The target is a protein containing a Pvc16 N-terminal domain, from the Bacteroidota/Chlorobiota group, and its binding site spans two helical stretches and their adjoining loops. The binder is a nanobody, numbered sequentially along its chain. Every outcome here is a prediction drawn from computer models of the complex, and nothing is measured.

Target sequence: MIYQAVSFLAEQLNHYLKTTDGNSTLASNFTQLRNVAHLTDDEIKNLNNILVTLVNVSEEFTMKNNPNYVRQGDNINYQNAPMYLNLYVLFSSCINTSYEKSLIYLSQIVEFFQGKNTFTKQNSPTTKTGMGDFRLHLDIYSPTFEQANYLWSTLGGKQFPYVLYRVRLVEIQRENVTETRGIIKQVELREKLS

Starting nanobody: QVQLVESGGGLVQAGGSLRLSCAASGFTSRIPLVYWYRQAPGKEREWVAAINLRSGGTEYADSVKGRFTISRDNAKNTVYLQMNSLKPEDTAVYYCYVYRGGEYWGQGTQVTVSA

Folding the sequences together gives this model.
């Protein structure tokens, strides 16, 4: 679930970047999952990548009261409540050879998620990592300077150009059985409507 | 509002060519990507190609690389899919797609490739 979600976002971003000016030759791993805290000094010298790091996870239960069971005639069917996760995903633009390029890529990351902030299996290009039955919604998270200092201190003390997103993950549960187990209803995040 | 209209579908012999068009209206924005998808009967919808309207950069699914070309005419607000060397497995309804504050799909155009 968490791995598939973060890996899916990295693949979607990489696909977008490859369609952007002069970027058609970017490797499939140009945007990659990497824990920035585990970078060695030698790796940092050779970085030419967008690194995707999960820096926090929190759980949020639905605000709606969804019953754990539904009565149908003489039977009781049990349902699982939908799960909402907040994934705090850090996108680091680590281009050792050019600070200018690092800032250009950073702008392209923001442009991508500003233009597309909701992801499902159905609305996304083919990926190498299969997206599960979930919906992702991204909001930019703007840390204060103090919060950024704490974050980068825990990541090894060397700050890269970065953006941080709060990724709301909603697990979409399909109805497959209606007998002795409850029908699991999908609770989807709706996109902001104009 | 975004509206998408596909055209150019039809029946063609294997090895033949077709050009699909996606005419778009209501684009006012910073959405750079237009996609082509296809769906054969009884199968899941699959991505085919994408174009960045700002840069002209393109990406293709592996199954169509070298045979299909996506292009744009910004003056006409139209995106094209040139399909060459068509195979029977390319038979599907072809959709153009844009995400801009919501999902926007065209109605689809049928492409049928006979053996």
């Amino acid at each position: 679930m968490i791995y598939q979600a973060v890996s899916f976002l990295a693949e979607q971003l990489n696909h977008y970047l490859k369609t952007t000016d002069g970027n058609s030759t970017l490797a499939s791993n140009f945007t990659q999952l990497r824990n920035v805290a585990h970078l060695t000094d030698d790796e940092i010298k050779n970085l030419n990548n967008i690194l995707v790091t999960l820096v926090n996870v929190s759980e949020e239960f639905t605000m709606k009261n969804n019953p754990n069971y539904v009565r149908q005639g003489d039977n009781i069917n049990y349902q699982n409540a939908p799960m909402y996760l907040n994934l705090y995903v850090l996108f680091s633009s680590c281009i050792n050879t050019s600070y200018e390029k690092s800032l250009i890529y950073l702008s392209q990351i923001v442009e991508f998620f500003q233009g597309k902030n909701t992801f499902t299996k159905q609305n996304s290009p083919t990926t190498k990592t299969g997206m599960g039955d979930f919906r992702l919604h991204l909001d930019i998270y703007s840390p204060t300077f103090e919060q950024a200092n704490y974050l980068w201190s825990t990541l090894g003390g060397k700050q890269f150009p970065y953006v941080l997103y709060r990724v709301r993950l909603v697990e979409i549960q399909r109805e497959n059985v209606t007998e002795t187990r409850g029908i699991i209803k999908q609770v989807e995040l709706r996109e902001k409507l104009s | 509002q975004v509206q998408l209209v596909e055209s150019g579908g039809g029946l063609v012999q294997a090895g033949g060519s077709l050009r699909l068009s996606c005419a778009a209206s209501g684009f006012t924005s910073r959405i750079p990507l237009v996609y082509w998808y296809r769906q054969a009967p009884g199968k899941e919808r699959e991505w085919v190609a994408a174009i960045n309207l700002r840069s002209g950069g393109t990406e293709y699914a592996d199954s169509v690389k070298g045979r299909f070309t996506i292009s744009r005419d910004n003056a006409k607000n139209t995106v094209y899919l040139q399909m060459n060397s068509l195979k029977p497995e390319d038979t599907a309804v072809y959709y153009c797609y844009v995400y801009r504050g919501g999902e926007y799909w065209g109605q689809g155009t049928q492409v049928t490739v006979s053996a």

On the target, one side of the site runs from His15 to Asp21, and the other from Glu111 to Thr126. All substitutions are in the nanobody.

## Step 1: L33F+S55V+Y99M

Leu33 in CDR1 rests against target Tyr16 and Phe112. Ser55 in CDR2 hydrogen-bonds to the target's Thr19 backbone, and Tyr99 in CDR3 to its Asn117 and Thr118. Is this variant predicted to bind worse than the starting design?

Yes, far worse. The model cannot place it reliably. Removing hydrogen-bonding groups on both sides of the site may contribute, but no single substitution can be blamed.

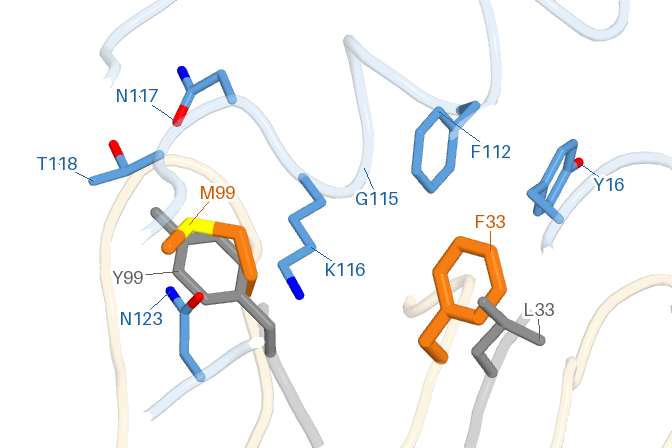
Y99M and L33F near target Tyr16, Phe112 and Lys116, with old side chains gray, new ones orange and target residues blue. Each close-up shows one of several predicted models, with close polar atoms joined by dashes; the text counts only contacts that most of the models share.

## Step 2: P32L

Pro32 in CDR1 only grazes target Tyr16. How does the variant stack up against the starting design in predicted binding?

Far ahead, and it becomes the best design so far. Leu32 lies against target Tyr16 and Glu111, although the binder's Glu103 loses its hydrogen bond to target Asn123. The longer hydrophobic side chain probably covers surface that proline cannot reach.

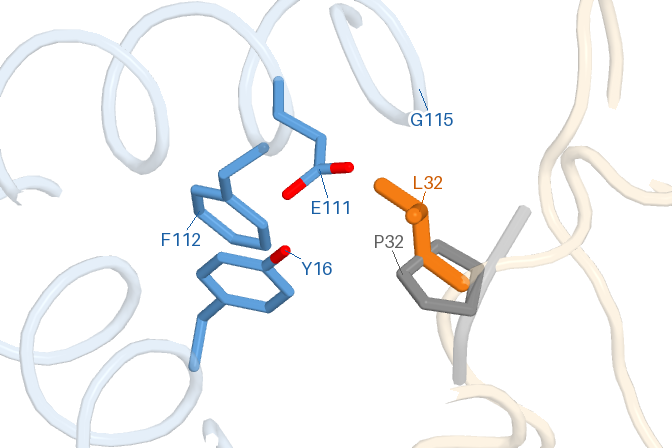
P32L beside target Tyr16, Glu111, Phe112 and Gly115.

## Step 3: L32Q+S55N+E103T

Leu32 contacts target Tyr16 and Glu111, Ser55 meets the target's Thr19 to Asp21, and Glu103 in CDR3 brushes its Asn123. How is this variant expected to bind compared with the best design so far?

Much more weakly, with no dependable placement. Polar glutamine may suit the aromatic surface poorly, though the other substitutions could also be responsible.

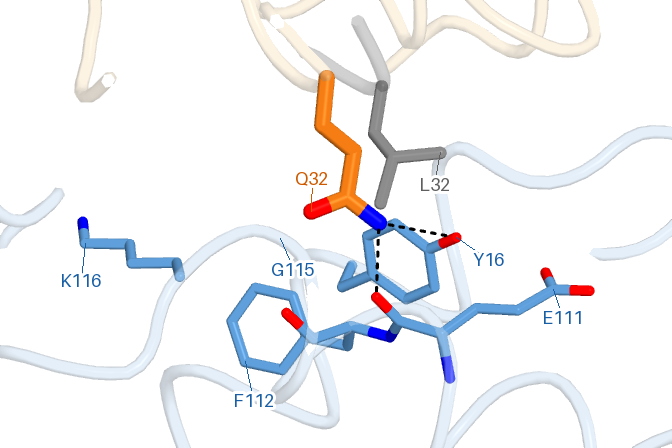
L32Q near target Tyr16, Glu111 and Phe112.

## Step 4: N52S

Asn52 in CDR2 sits against target Thr19 and hydrogen-bonds to it. Would serine help or hurt the modelled interaction?

It hurts greatly. Ser52 hardly reaches Thr19, and the binder's Glu59 loses some contact with target Lys18. Serine is probably too short to reproduce the fit of asparagine's amide.

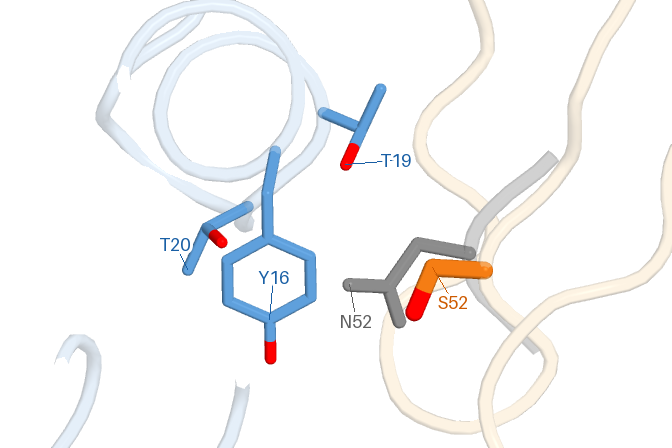
N52S beside target Tyr16, Thr19 and Thr20.

## Step 5: Y97N+Y99F+R100E

In CDR3, Tyr97 touches target Asn123, Tyr99 engages the target's Lys116 to Thr118, and Arg100 skims its Gly115. Do these substitutions compromise predicted binding?

No, they improve it, and all three are carried forward. Asn97 makes no lasting contact, Phe99 meets target Lys116 and Asn123 without hydrogen bonds, and Glu100 stays peripheral. The binder's Glu103 and Trp105 now engage Asn123. That rearrangement may help, as may a more negative loop near Lys116, but the contributions cannot be separated.

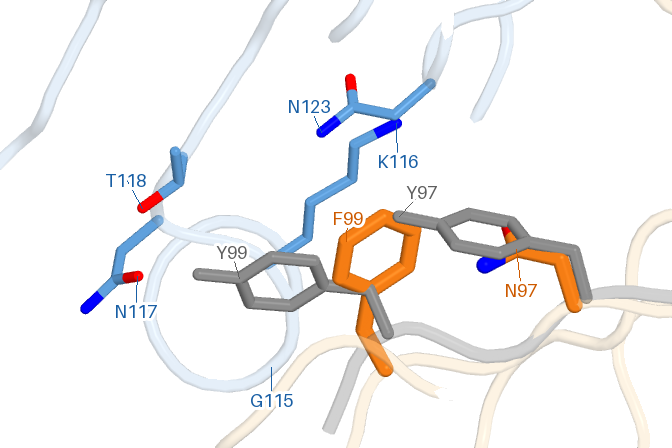
Y99F and Y97N near target Lys116, Thr118 and Asn123.

## Step 6: L33D+R54Y+F99W

Leu33 contacts target Tyr16 and Phe112, Arg54 in CDR2 forms a salt bridge with target Glu111, and Phe99 touches target Lys116 and Asn123. Would these changes make modelled binding worse or better?

Far worse, and no trustworthy complex emerges. Plausible causes include placing a charge against aromatic rings, removing the salt bridge and crowding position 99.

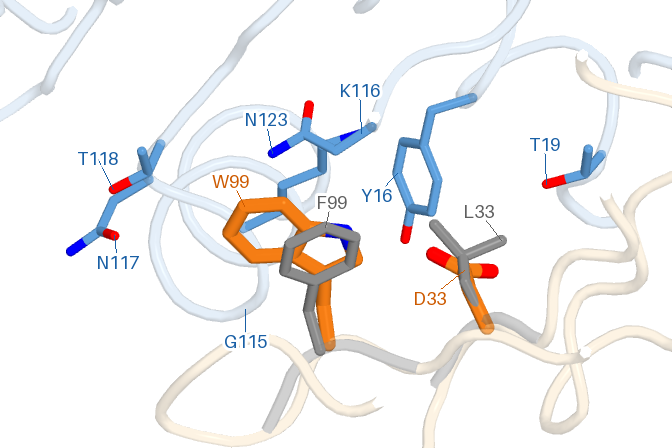
F99W and L33D near target Tyr16 and Lys116, with the variant laid onto the earlier design's pose.

## Step 7: G57S

Gly57 in CDR2 makes only slight contact with target Thr19. Is the serine variant a worse predicted binder than the best design so far?

Yes, by a wide margin. Ser57 touches Thr19 and hydrogen-bonds to its backbone, but the binder's Glu59 loses its salt bridge to target Lys18, and Leu32 leaves target Tyr16. Making room for even a small side chain seems to unsettle more valuable contacts.

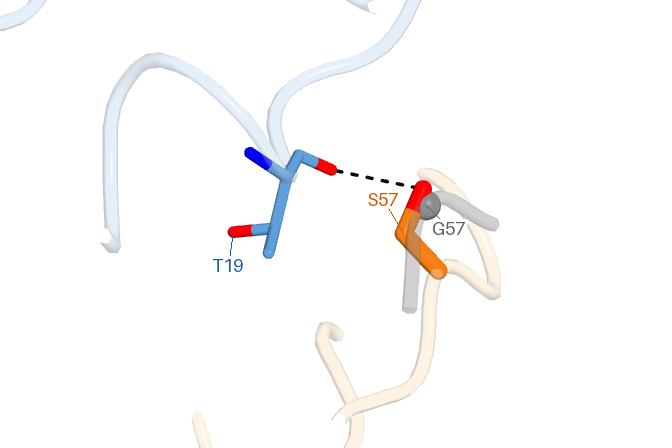
G57S beside target Thr19.

## Step 8: S55A+F99Y+E103D

Ser55 hydrogen-bonds to the target's Thr19 backbone and touches its Thr20 and Asp21. Phe99 contacts target Lys116 and Asn123, and Glu103 hydrogen-bonds to Asn123. Where does this variant stand against the best design so far?

Ahead in predicted binding, so all three substitutions stay. Ala55 keeps the Thr20 contact, Tyr99 restores hydrogen bonds to target Asn117 and Thr118, and the shorter Asp103 still bonds to Asn123. The binder's Leu32 also reaches target Phe112 and Gly115, while Leu33 trades Phe112 for Thr19. The gain may reflect a better overall seating.

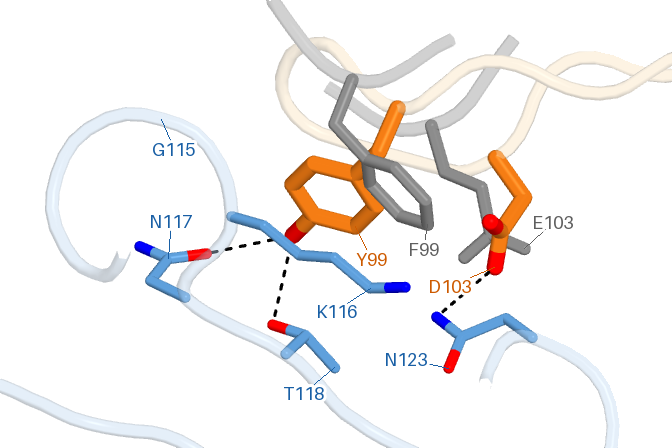
F99Y and E103D near target Asn117, Thr118 and Asn123.

## Step 9: L32V+Y35F+D103G

Leu32 touches target Tyr16, Glu111, Phe112 and Gly115. Tyr35 in CDR1 hydrogen-bonds to target Lys116 and rests on Pro125, while Asp103 bonds to target Asn123. How does the variant bind in the model, relative to the best design so far?

Far more weakly, and in a shifted position. Val32 has no stable contact, Phe35 meets target His15 and Pro125, and Gly103 pairs backbone to backbone with target Gln122. These probably fail to make up for the loss of leucine's reach and two side-chain hydrogen bonds.

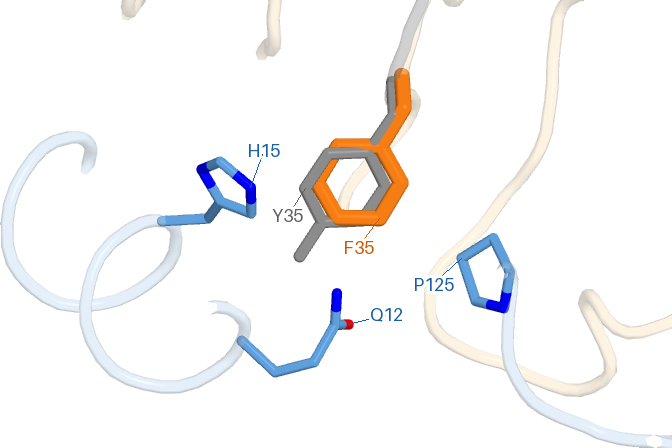
Y35F near target Gln12, His15 and Pro125, with the old binder laid onto the new pose.

## Step 10: T28I+T58A+N97Y

Thr28 in CDR1 and Asn97 make no consistent target contact, and Thr58 in CDR2 just brushes target Thr19. Would these substitutions help or hurt predicted binding?

Neither, really, so they are not kept. Ile28 and Ala58 stay clear of the target. Tyr97 touches target Asn123, perhaps offsetting losses elsewhere, such as the bond from the binder's Tyr35 to target Lys116.

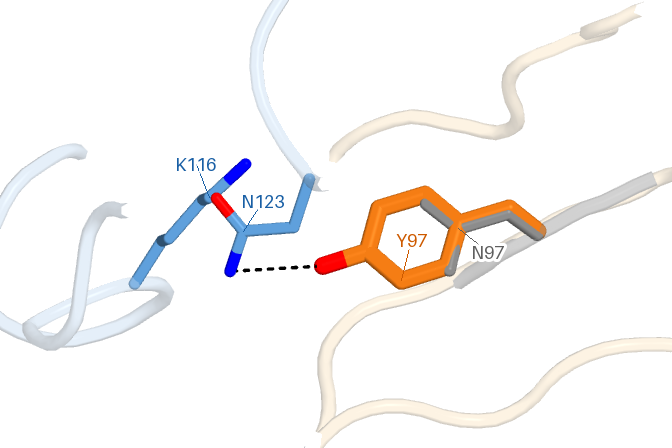
N97Y near target Lys116 and Asn123.

## Step 11: N52V

Asn52 still contacts and hydrogen-bonds to target Thr19. Does valine compromise computed binding?

Yes, severely. Val52 touches target Tyr16 and Thr19, but its side chain cannot hydrogen-bond. Together with the serine result, this suggests that the position needs both asparagine's reach and its polar group.

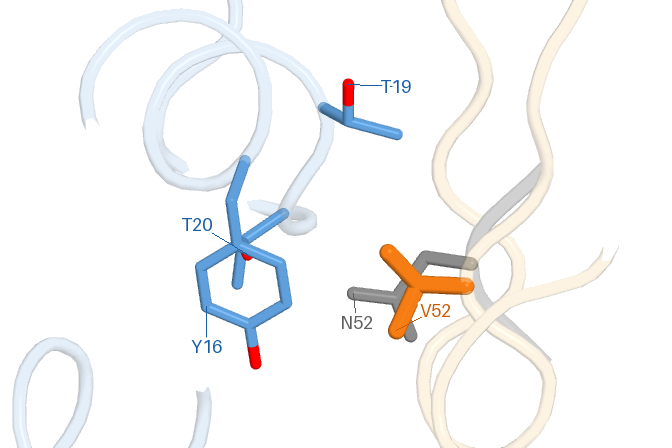
N52V beside target Tyr16, Thr19 and Thr20.

## Step 12: Y99Q

Tyr99 lies along target Gly115, Lys116 and Thr118, with hydrogen bonds to Asn117 and Thr118. Would glutamine make the predicted binding worse or better?

Neither, and tyrosine stays. Gln99 keeps only the Lys116 contact, while the binder's Glu100 gains a backbone hydrogen bond with target Gly115. Small adjustments like this may compensate, so tyrosine's many contacts seem replaceable.

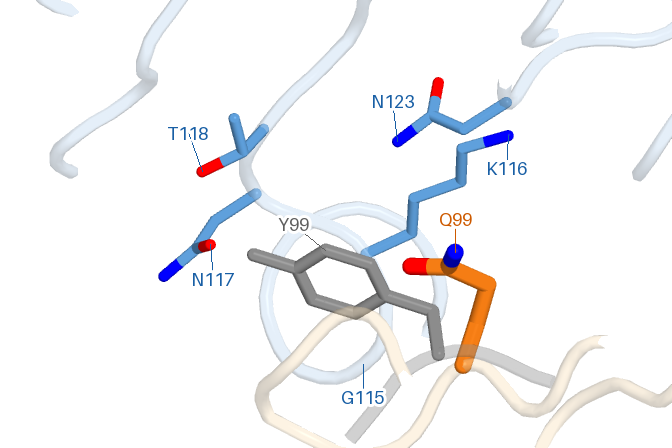
Y99Q beside target Gly115 to Thr118 and Asn123.

## Step 13: L33Y+N52T+A55V

Leu33 touches target Tyr16 and Thr19, Asn52 bonds to Thr19, and Ala55 rests on target Thr20. Is this variant expected to bind worse than the best design so far?

Yes, much worse. Tyr33 bonds to target Lys116 instead of contacting Tyr16, Thr52 bonds to the Thr19 backbone, and Val55 touches target Thr20 and Asp21. These contacts do not explain the drop, although the other replacements of Asn52 make that position a suspect.

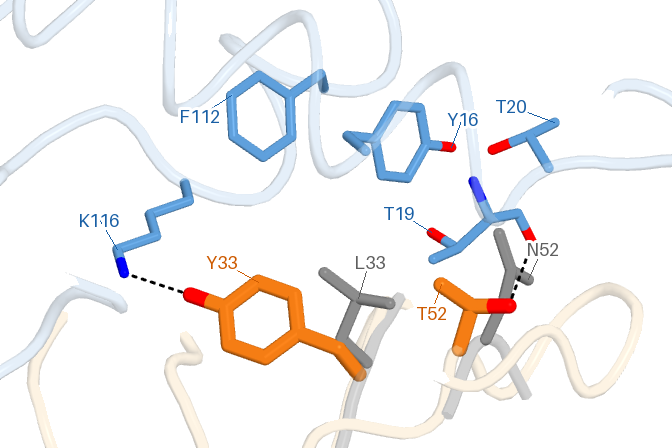
L33Y and N52T near target Tyr16, Thr19 and Lys116.

## Step 14: T58R+E59T+D103K

Thr58 grazes target Thr19. Glu59 in CDR2 forms a salt bridge with target Lys18 and a hydrogen bond with His15, and Asp103 bonds to target Asn123. How does the variant compare with the best design so far?

It is predicted to fall far behind, with no reliable binding position. Two acidic groups disappear and two basic ones arrive, which probably suits this lysine-bearing site poorly.

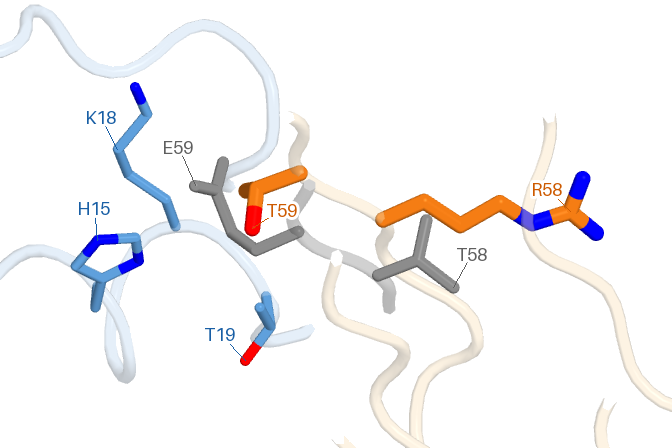
E59T and T58R near target His15, Lys18 and Thr19.

## Step 15: Y99F

Tyr99 contacts target Gly115 and Lys116 and hydrogen-bonds to Asn117 and Thr118. How does the phenylalanine variant bind relative to the best design so far?

About equally in the prediction, so it is not adopted. Phe99 lies against Lys116 and Thr118 without the hydrogen bonds. The hydroxyl appears to add little, so its return is unlikely to explain step 8 by itself.

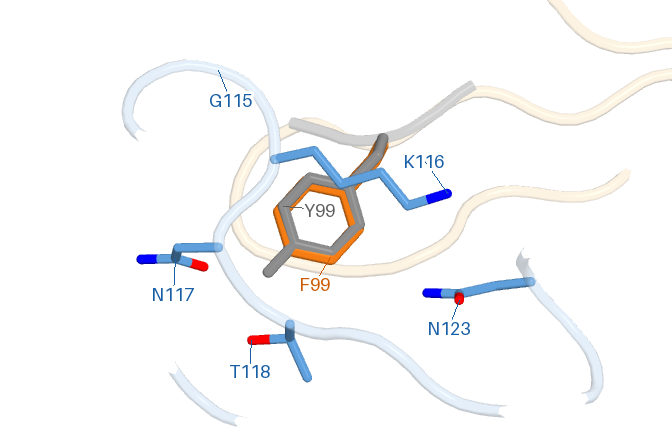
Y99F beside target Gly115 to Thr118 and Asn123.

## Step 16: N52G+G57D+D103E

Asn52 and the backbone of Gly57 both hydrogen-bond to target Thr19, and Asp103 bonds to target Asn123. Would these substitutions help or hurt the modelled interaction?

They hurt badly, leaving the binder's placement uncertain. The two CDR2 changes are the likelier causes, since both positions are sensitive on their own and earlier best designs carry Glu103.

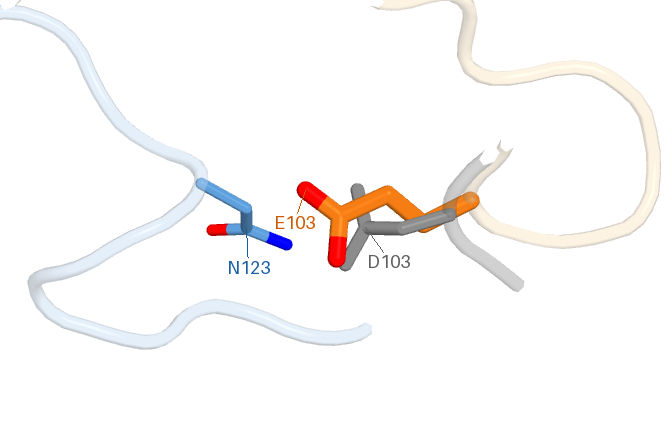
D103E near target Asn123, with the variant laid onto the earlier design's pose.

## What this target wants

The best design overall comes from step 8 and differs from the start by P32L+S55A+Y97N+R100E+E103D. Its interface is modelled with confidence, and its predicted binding is far better than the start's.

Final nanobody: QVQLVESGGGLVQAGGSLRLSCAASGFTSRILLVYWYRQAPGKEREWVAAINLRAGGTEYADSVKGRFTISRDNAKNTVYLQMNSLKPEDTAVYYCNVYEGGDYWGQGTQVTVSA

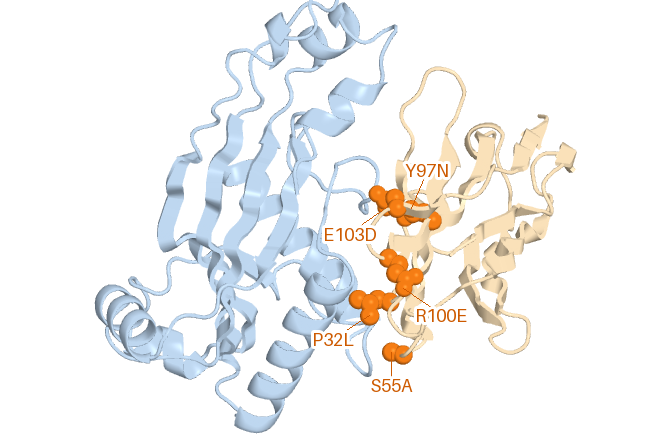
The whole final complex, with the target pale blue, the binder pale orange and side chains that differ from the start as orange spheres.

The predictions most clearly favor leucine at binder position 32, reaching the target patch around Tyr16 and Phe112, and Asn52 and Gly57 beside target Thr19. They also favor keeping Leu33 near target Tyr16, Glu59 opposite target Lys18 and an acidic residue at 103 facing target Asn123, although these are changed only in combinations.

The binder's framework supplies further contacts that no step tests: Tyr37 with target Asn123 and Ser124, Glu44 with Lys121, and Trp47 with His15 and Pro125. Binder position 99 accepts tyrosine, phenylalanine or glutamine, and positions 28, 58 and 97 appear to allow some variation.

The predictions argue against replacing Asn52, adding a side chain at 57, shortening or making polar the side chain at 32, and trading the binder's acidic contacts for positive charge. A new contact is of little use if it displaces those already holding the modelled complex together.